# Designing a minibinder for SecA2, mutation by mutation

The target is the protein export ATPase SecA2 from Staphylococcus aureus.

Target sequence: MLSSIFIKNLSFQFNKDVACVNFKDKQAVVTFLLEQFEKQVALNRKNMQSAYYYNIFVQKVFLKAIDSCWLEQVDYLQQLKASVNQRQNGQRNAIFEYHRVALDSFEVMTRNIKKRMVKNICQSMITFDKEGMPVIHFP

Starting minibinder: MSREERRAAYDELLSSIIRSIENDDADGLMKALIALLALAASGDDGEEAIEVFLRIYEALKRKRRR

In silico complex, binder last:
Amino acid sequence: MLSSIFIKNLSFQFNKDVACVNFKDKQAVVTFLLEQFEKQVALNRKNMQSAYYYNIFVQKVFLKAIDSCWLEQVDYLQQLKASVNQRQNGQRNAIFEYHRVALDSFEVMTRNIKKRMVKNICQSMITFDKEGMPVIHFP
Amino acid sequence: MSREERRAAYDELLSSIIRSIENDDADGLMKALIALLALAASGDDGEEAIEVFLRIYEALKRKRRR
Repeated sequence: MLSSIFIKNLSFQFNKDVACVNFKDKQAVVTFLLEQFEKQVALNRKNMQSAYYYNIFVQKVFLKAIDSCWLEQVDYLQQLKASVNQRQNGQRNAIFEYHRVALDSFEVMTRNIKKRMVKNICQSMITFDKEGMPVIHFP
Repeated sequence: MSREERRAAYDELLSSIIRSIENDDADGLMKALIALLALAASGDDGEEAIEVFLRIYEALKRKRRR
């Protein structure tokens, strides 16, 4: 799970440093990936010449990632509910299955939020409008 | 890491994240995200992570008018 999050979002620096990692040791891999993410964060901070704009950027990245995944979750739950209502089996079994599947889907949502946050940190671009305010372009 | 240690770690992270949002501390937010990703690597997030993200969402919406 964690490695797929980082591999997708860190690919542009990944090749140079990966040759030094002992992939037999899961903890070493996790440490390496977190270090690569920290390096990307430091580059973003450096390239953002204002602490004020950086704070706006980070908070909007968090909000966008959570908001997007929440909308997808609500839509999924509505589709799942419709699907359960169409089944022939006793209503108790259908309702129990809906709750189990719904709970599992919230765990998927939290993983997707983390993936989206990493992606948005690594791949968003900032431009400035006519009034000088930052405009964030999410990937 | 024990179940109770994981819960305490999530509680500490949540407090740190809320404080960072309120104080416009982007460095604190990013540090907390890195810690959250490290917690995810040690086990499933479970119910605690759902609560953490919903509380973050509410704090950000409250700070920024929508």

Every structure here is a computed model, and every binding outcome is predicted from those models rather than measured.

## Round 1: L37P/I50V/R66Q

What does L37P/I50V/R66Q do to the starting design? Binder L37, in helix 2, nestles among target L2, F6, F37, K114 and V118. In helix 3, I50 meets target F106 and T110, while the terminal R66 has no stable partner.

Prediction: The effect is strongly negative, and the variant cannot be placed reliably on the target. Proline tends to break helices, making it the likeliest cause.

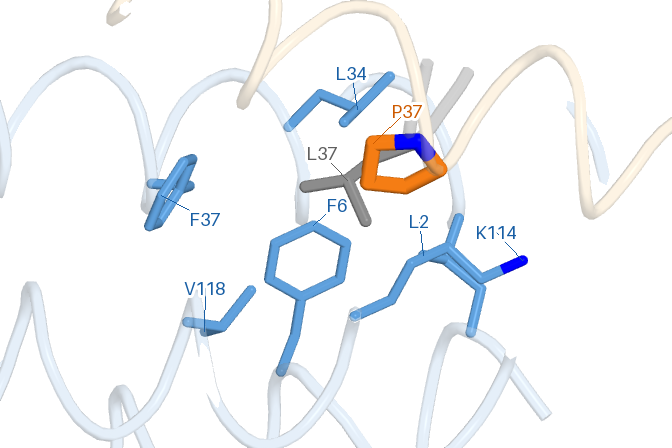
L37P overlaid on the earlier pose, with the old side chain gray, the new one orange, and target L2, F6, L34, F37, K114 and V118 blue. These views use one predicted model apiece and draw its polar contacts as dashes; a bond that most other predictions lack is treated as absent in the text.

## Round 2: L37A

What about L37A alone, which trims the same leucine to a helix-friendly methyl group?

Prediction: Again the effect is strongly negative, with no dependable binding mode. Since alanine should preserve the helix, the starting design probably needs hydrophobic bulk near target F37 and V118.

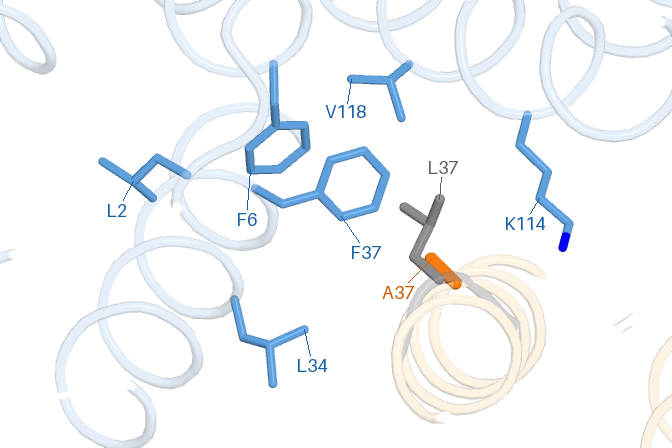
L37A among target L2, F6, L34, F37, K114 and V118.

## Round 3: M30A

How does helix 2 respond to M30A? The binder's methionine reaches target V41, V58 and I121.

Prediction: The mutation has a large negative effect. No convincing complex forms in the model, plausibly because alanine is too short to fill this hydrophobic patch.

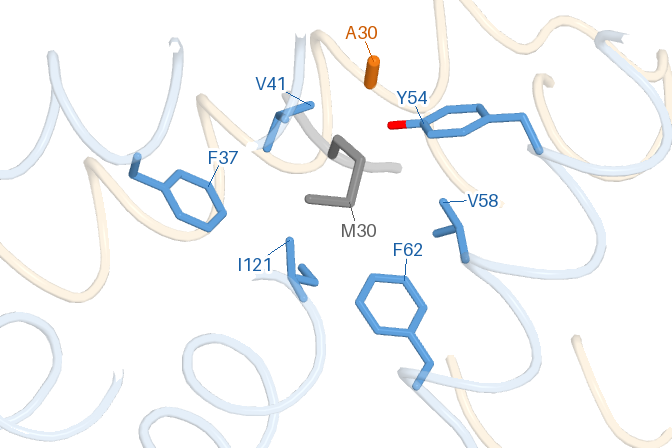
M30A with target F37, V41, Y54, V58, F62 and I121.

## Round 4: Y57R

What happens when Y57R adds a charge to helix 3? The tyrosine lies against target L63, I66 and D67, hydrogen-bonding to the last.

Prediction: The effect is strongly positive, and this becomes the current lead. Binder R57 forms a salt bridge with target D67 and touches I66 and W70. Nearby, binder D45 gains a hydrogen bond to target T110 as binder A49 loses contact with it. Arginine probably suits this spot because it pairs with the acid while its long stem covers the nonpolar neighbors.

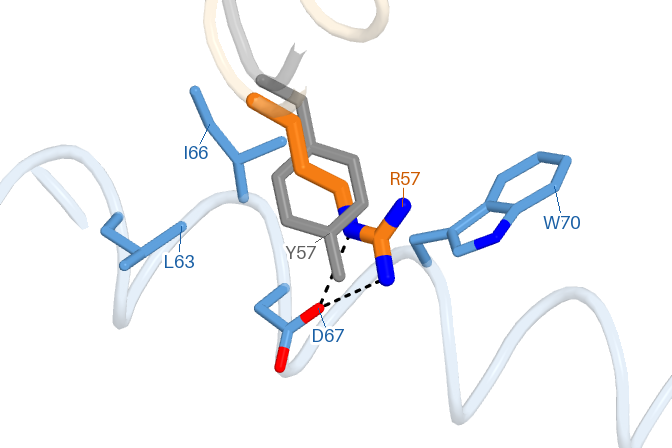
Y57R beside target L63, I66, D67 and W70.

## Round 5: D27L/M30H/F53Y

How does the current lead take D27L/M30H/F53Y? Binder D27 makes a salt bridge with target R45, and binder M30 meets target F37, V41, V58 and I121. On helix 3, F53 sits among target I66, T110, I113 and M117.

Prediction: A strongly negative effect follows, leaving the binder's placement uncertain. Removing a charge pair could be responsible, as could putting polar groups into two largely hydrophobic sites.

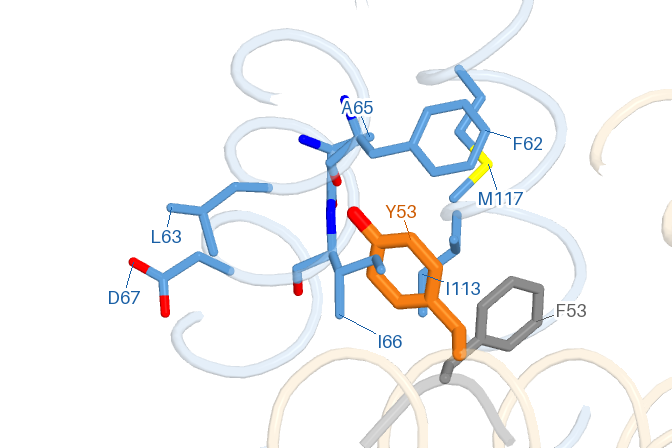
F53Y overlaid on the earlier pose, near target F62, I66, I113 and M117.

## Round 6: E12Y/L29A/I34E

What comes of E12Y/L29A/I34E? Binder E12, in helix 1, makes no lasting target contact. In helix 2, L29 rests on target V58 and F62, and binder I34 on target F37 and E38.

Prediction: The combined effect is strongly negative, with no trustworthy pose. Alanine likely gives up hydrophobic packing, and the new glutamate may repel target E38.

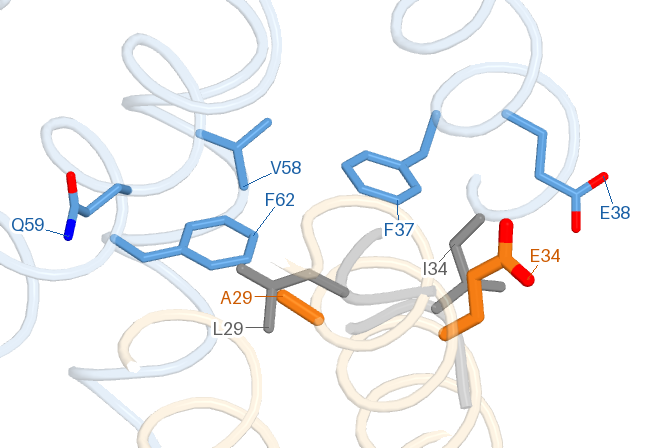
I34E and L29A with target F37, E38, V58, Q59 and F62.

## Round 7: D24S/F53W/R57K

Where does D24S/F53W/R57K lead? The binder's loop residue D24 hydrogen-bonds to target N55, its F53 occupies the patch around target I113, and its R57 pairs with target D67.

Prediction: The effect is large and negative, and the model settles on no clear arrangement. Tryptophan may be too bulky, lysine may lack arginine's reach, or serine may miss target N55; this round cannot separate them.

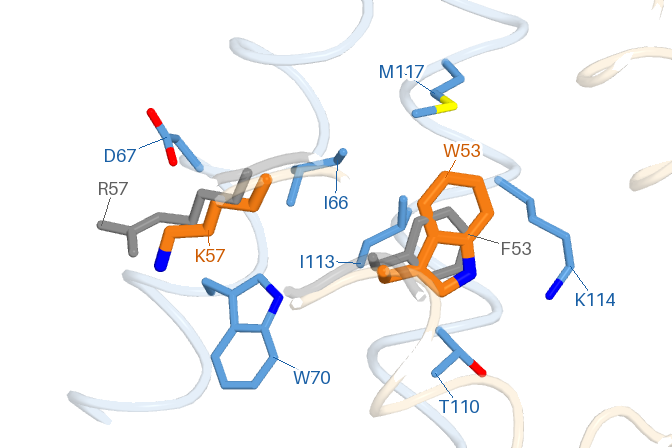
F53W and R57K with target I66, D67, W70, T110, I113, K114 and M117.

## Round 8: D24S/D45Y/R57Y

And D24S/D45Y/R57Y? This changes binder D24 again and returns R57, the partner of target D67, to tyrosine. Binder D45, in a loop, hydrogen-bonds to target T110 and forms a salt bridge with K114.

Prediction: Here too the effect is strongly negative, without a reliable complex to inspect. Giving up two salt bridges at once is a plausible cause.

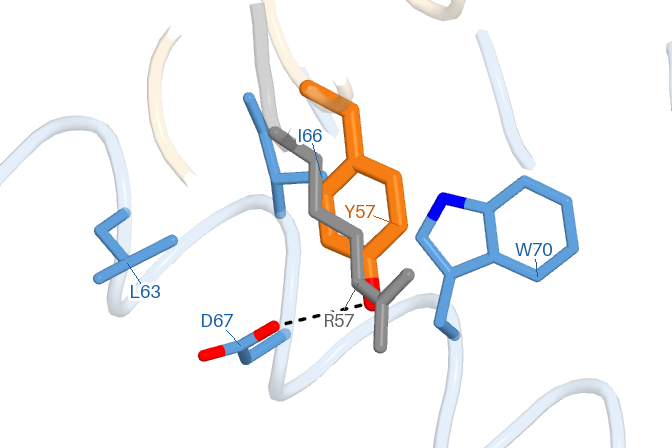
R57Y beside target L63, I66, D67 and W70.

## Round 9: S20A/I56A/R64L

What does S20A/I56A/R64L change? Binder S20, in helix 1, grazes target Q59. In helix 3, I56 contacts target I66, while binder R64 touches target L63 and lies near the like-charged K60.

Prediction: The effect is about neutral, so the current lead stays. Binder L64 lies along target Q59 and K60, but binder A20 has no steady partner and A56 only skims target I66. Binder D45 also loses its hydrogen bond to target T110. Reduced repulsion may offset these losses.

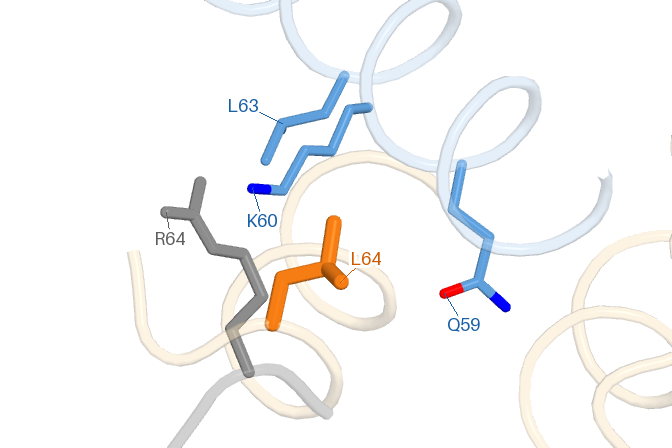
R64L near target Q59, K60 and L63.

## Round 10: E47R

What follows from the charge reversal E47R? This glutamate, early in binder helix 3, has no consistent target contact.

Prediction: There is essentially no effect, and the mutation is not kept. Arginine finds no partner either, which probably explains why the charge matters little here.

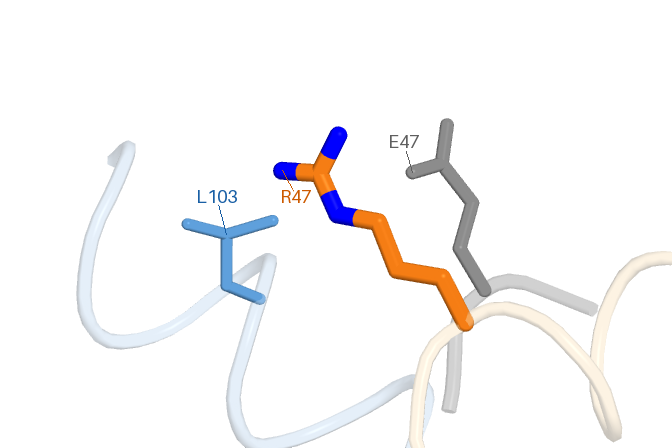
E47R with target L103.

## Round 11: A41E/I50V/R64L

How does A41E/I50V/R64L fare? Binder A41, in helix 2, touches target V30, binder I50 meets target F106 and T110, and binder R64 still sits near target K60.

Prediction: The effect is positive, and all three mutations enter the current lead. Binder E41 forms a salt bridge with target K114 and touches L2. Binder V50 contacts target F106 and M109, and binder L64 rests against target Q59 and K60. An added charge pair and less repulsion may explain the gain, though no mutation can be credited alone.

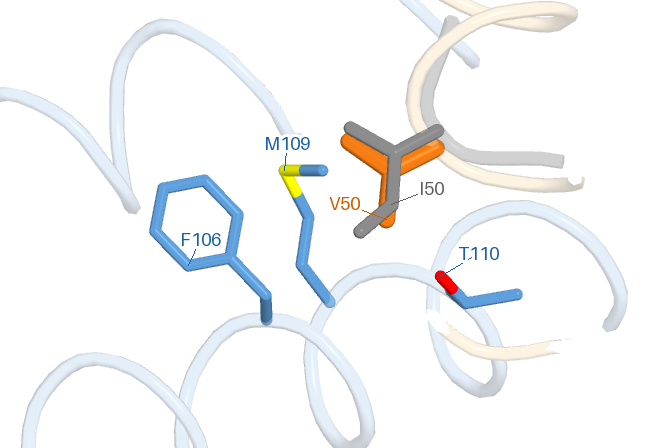
I50V against target F106, M109 and T110.

## Round 12: D27L/E41Q/K61A

What if D27L/E41Q/K61A neutralizes three side chains? Binder D27 and E41 pair with target R45 and K114, respectively. On helix 3, K61 leans on target L63.

Prediction: The result is a strongly negative effect. Binder L27 and A61 merely brush target V41 and L63, respectively, and binder Q41 holds no stable contact. Both salt bridges disappear, which is the likeliest explanation.

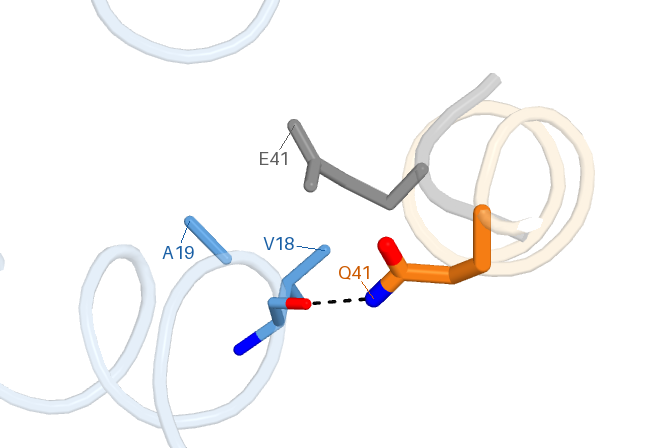
E41Q, with the old binder overlaid on the new pose, and target V18 and A19.

## Round 13: A26Q/I56A/L60N

What is the effect of A26Q/I56A/L60N? In helix 2, A26 sits against target Y54 and N55. In helix 3, I56 touches target I66, and binder L60 lies among target Q59, F62 and L63.

Prediction: It is strongly negative, and no credible pose emerges. Because I56A was tolerated in round 9's combination, suspicion falls on crowding by glutamine or on asparagine's polarity at a hydrophobic contact.

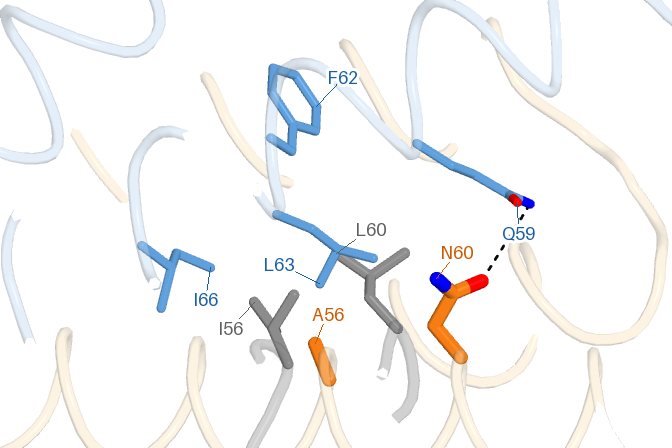
L60N and I56A with target Q59, F62, L63 and I66.

## Round 14: I34F/L37A/K61R

How does I34F/L37A/K61R play out? In the current lead, I34 touches target F37, binder L37 contacts target K114, and binder K61 meets target L63.

Prediction: The trio has a positive effect and becomes the current lead. Binder F34 spans target F37, F62, M117, V118 and I121, while binder A37 and R61 keep their predecessors' partners.

L37A alone was very damaging in round 2, so context matters. The phenylalanine may supply the bulk near target F37 and V118 that leucine once provided, and leucine's contacts had already dwindled before this round.

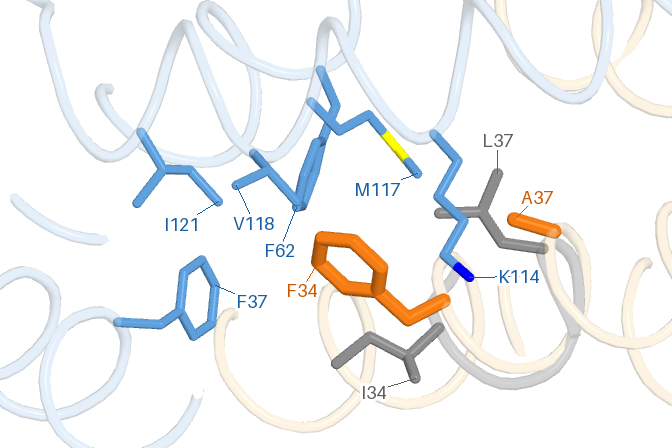
I34F and L37A, with the old binder overlaid on the new pose, among target F37, F62, K114, M117, V118 and I121.

## Round 15: D44E/F53N/L64F

What does D44E/F53N/L64F bring? The binder's loop residue D44 just reaches target E107. Its F53 contacts target I66, T110 and I113, and its L64 lies along target Q59 and K60.

Prediction: The effect is negative, by a wide margin. Binder N53 retains only target I113, binder E44 has no steady partner, and F64 keeps leucine's neighbors. The backbone hydrogen bond between binder I21 and target Q59 also goes. Losing the hydrophobic ring at position 53 is probably the main cost.

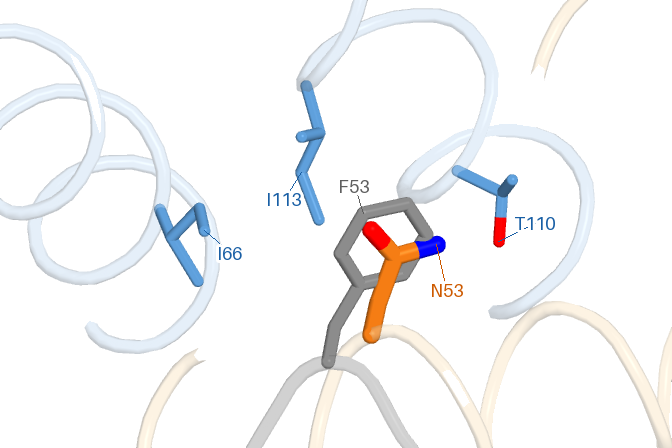
F53N with target I66, T110 and I113.

## Round 16: L64Q

What happens when L64Q puts a polar side chain in place of the leucine beside target Q59 and K60?

Prediction: The effect is roughly neutral, and the current lead keeps leucine. Glutamine hydrogen-bonds to both target residues, while binder F53 and L60 lose touch with target T110 and F62, respectively. These changes may cancel, and hydrogen bonds exposed to water often add little.

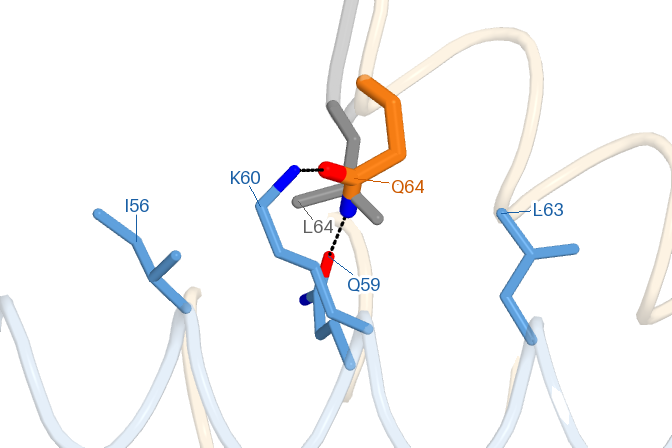
L64Q near target I56, Q59, K60 and L63.

## What SecA2 wants from a binder

The best design is the one from round 14, carrying I34F/L37A/A41E/I50V/Y57R/K61R/R64L. Relative to the start, the predicted effect is strongly positive.

Final sequence: MSREERRAAYDELLSSIIRSIENDDADGLMKALFALAALAESGDDGEEAVEVFLRIREALRRKLRR

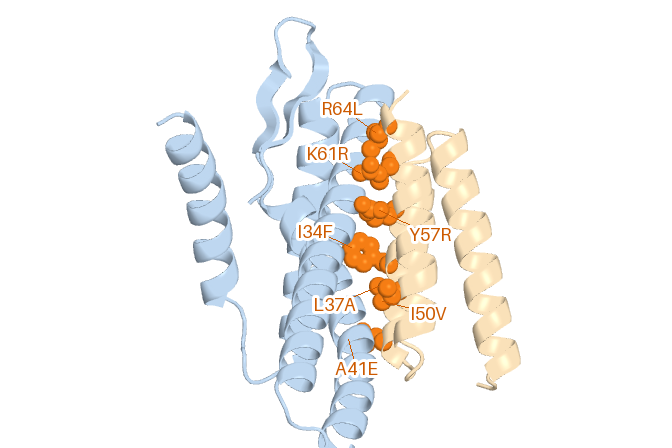
The final complex, with the target pale blue, the binder pale orange, and side chains that differ from the start as orange spheres.

The predictions favor a well-filled hydrophobic center. On binder helix 2, L29, M30, L33 and F34 cover the patch around target F37, V58, F62 and I121. On helix 3, F53 fits against target I66 and I113, binder L60 against target F62 and L63, and binder V50 against target F106 and M109.

Around that center, the models favor complementary charges: arginine at binder position 57 for target D67, and acids at binder positions 27 and 41 for target R45 and K114. The edges are more forgiving, with binder position 47 accepting either charge and position 64 either leucine or glutamine.

The predictions argue against shortening binder M30, or shrinking position 37 without hydrophobic bulk nearby. With less certainty, since these changes came in combinations, they also advise against proline in helix 2, removing the salt-bridging acids, and polar side chains at binder positions 30, 34, 53 and 60.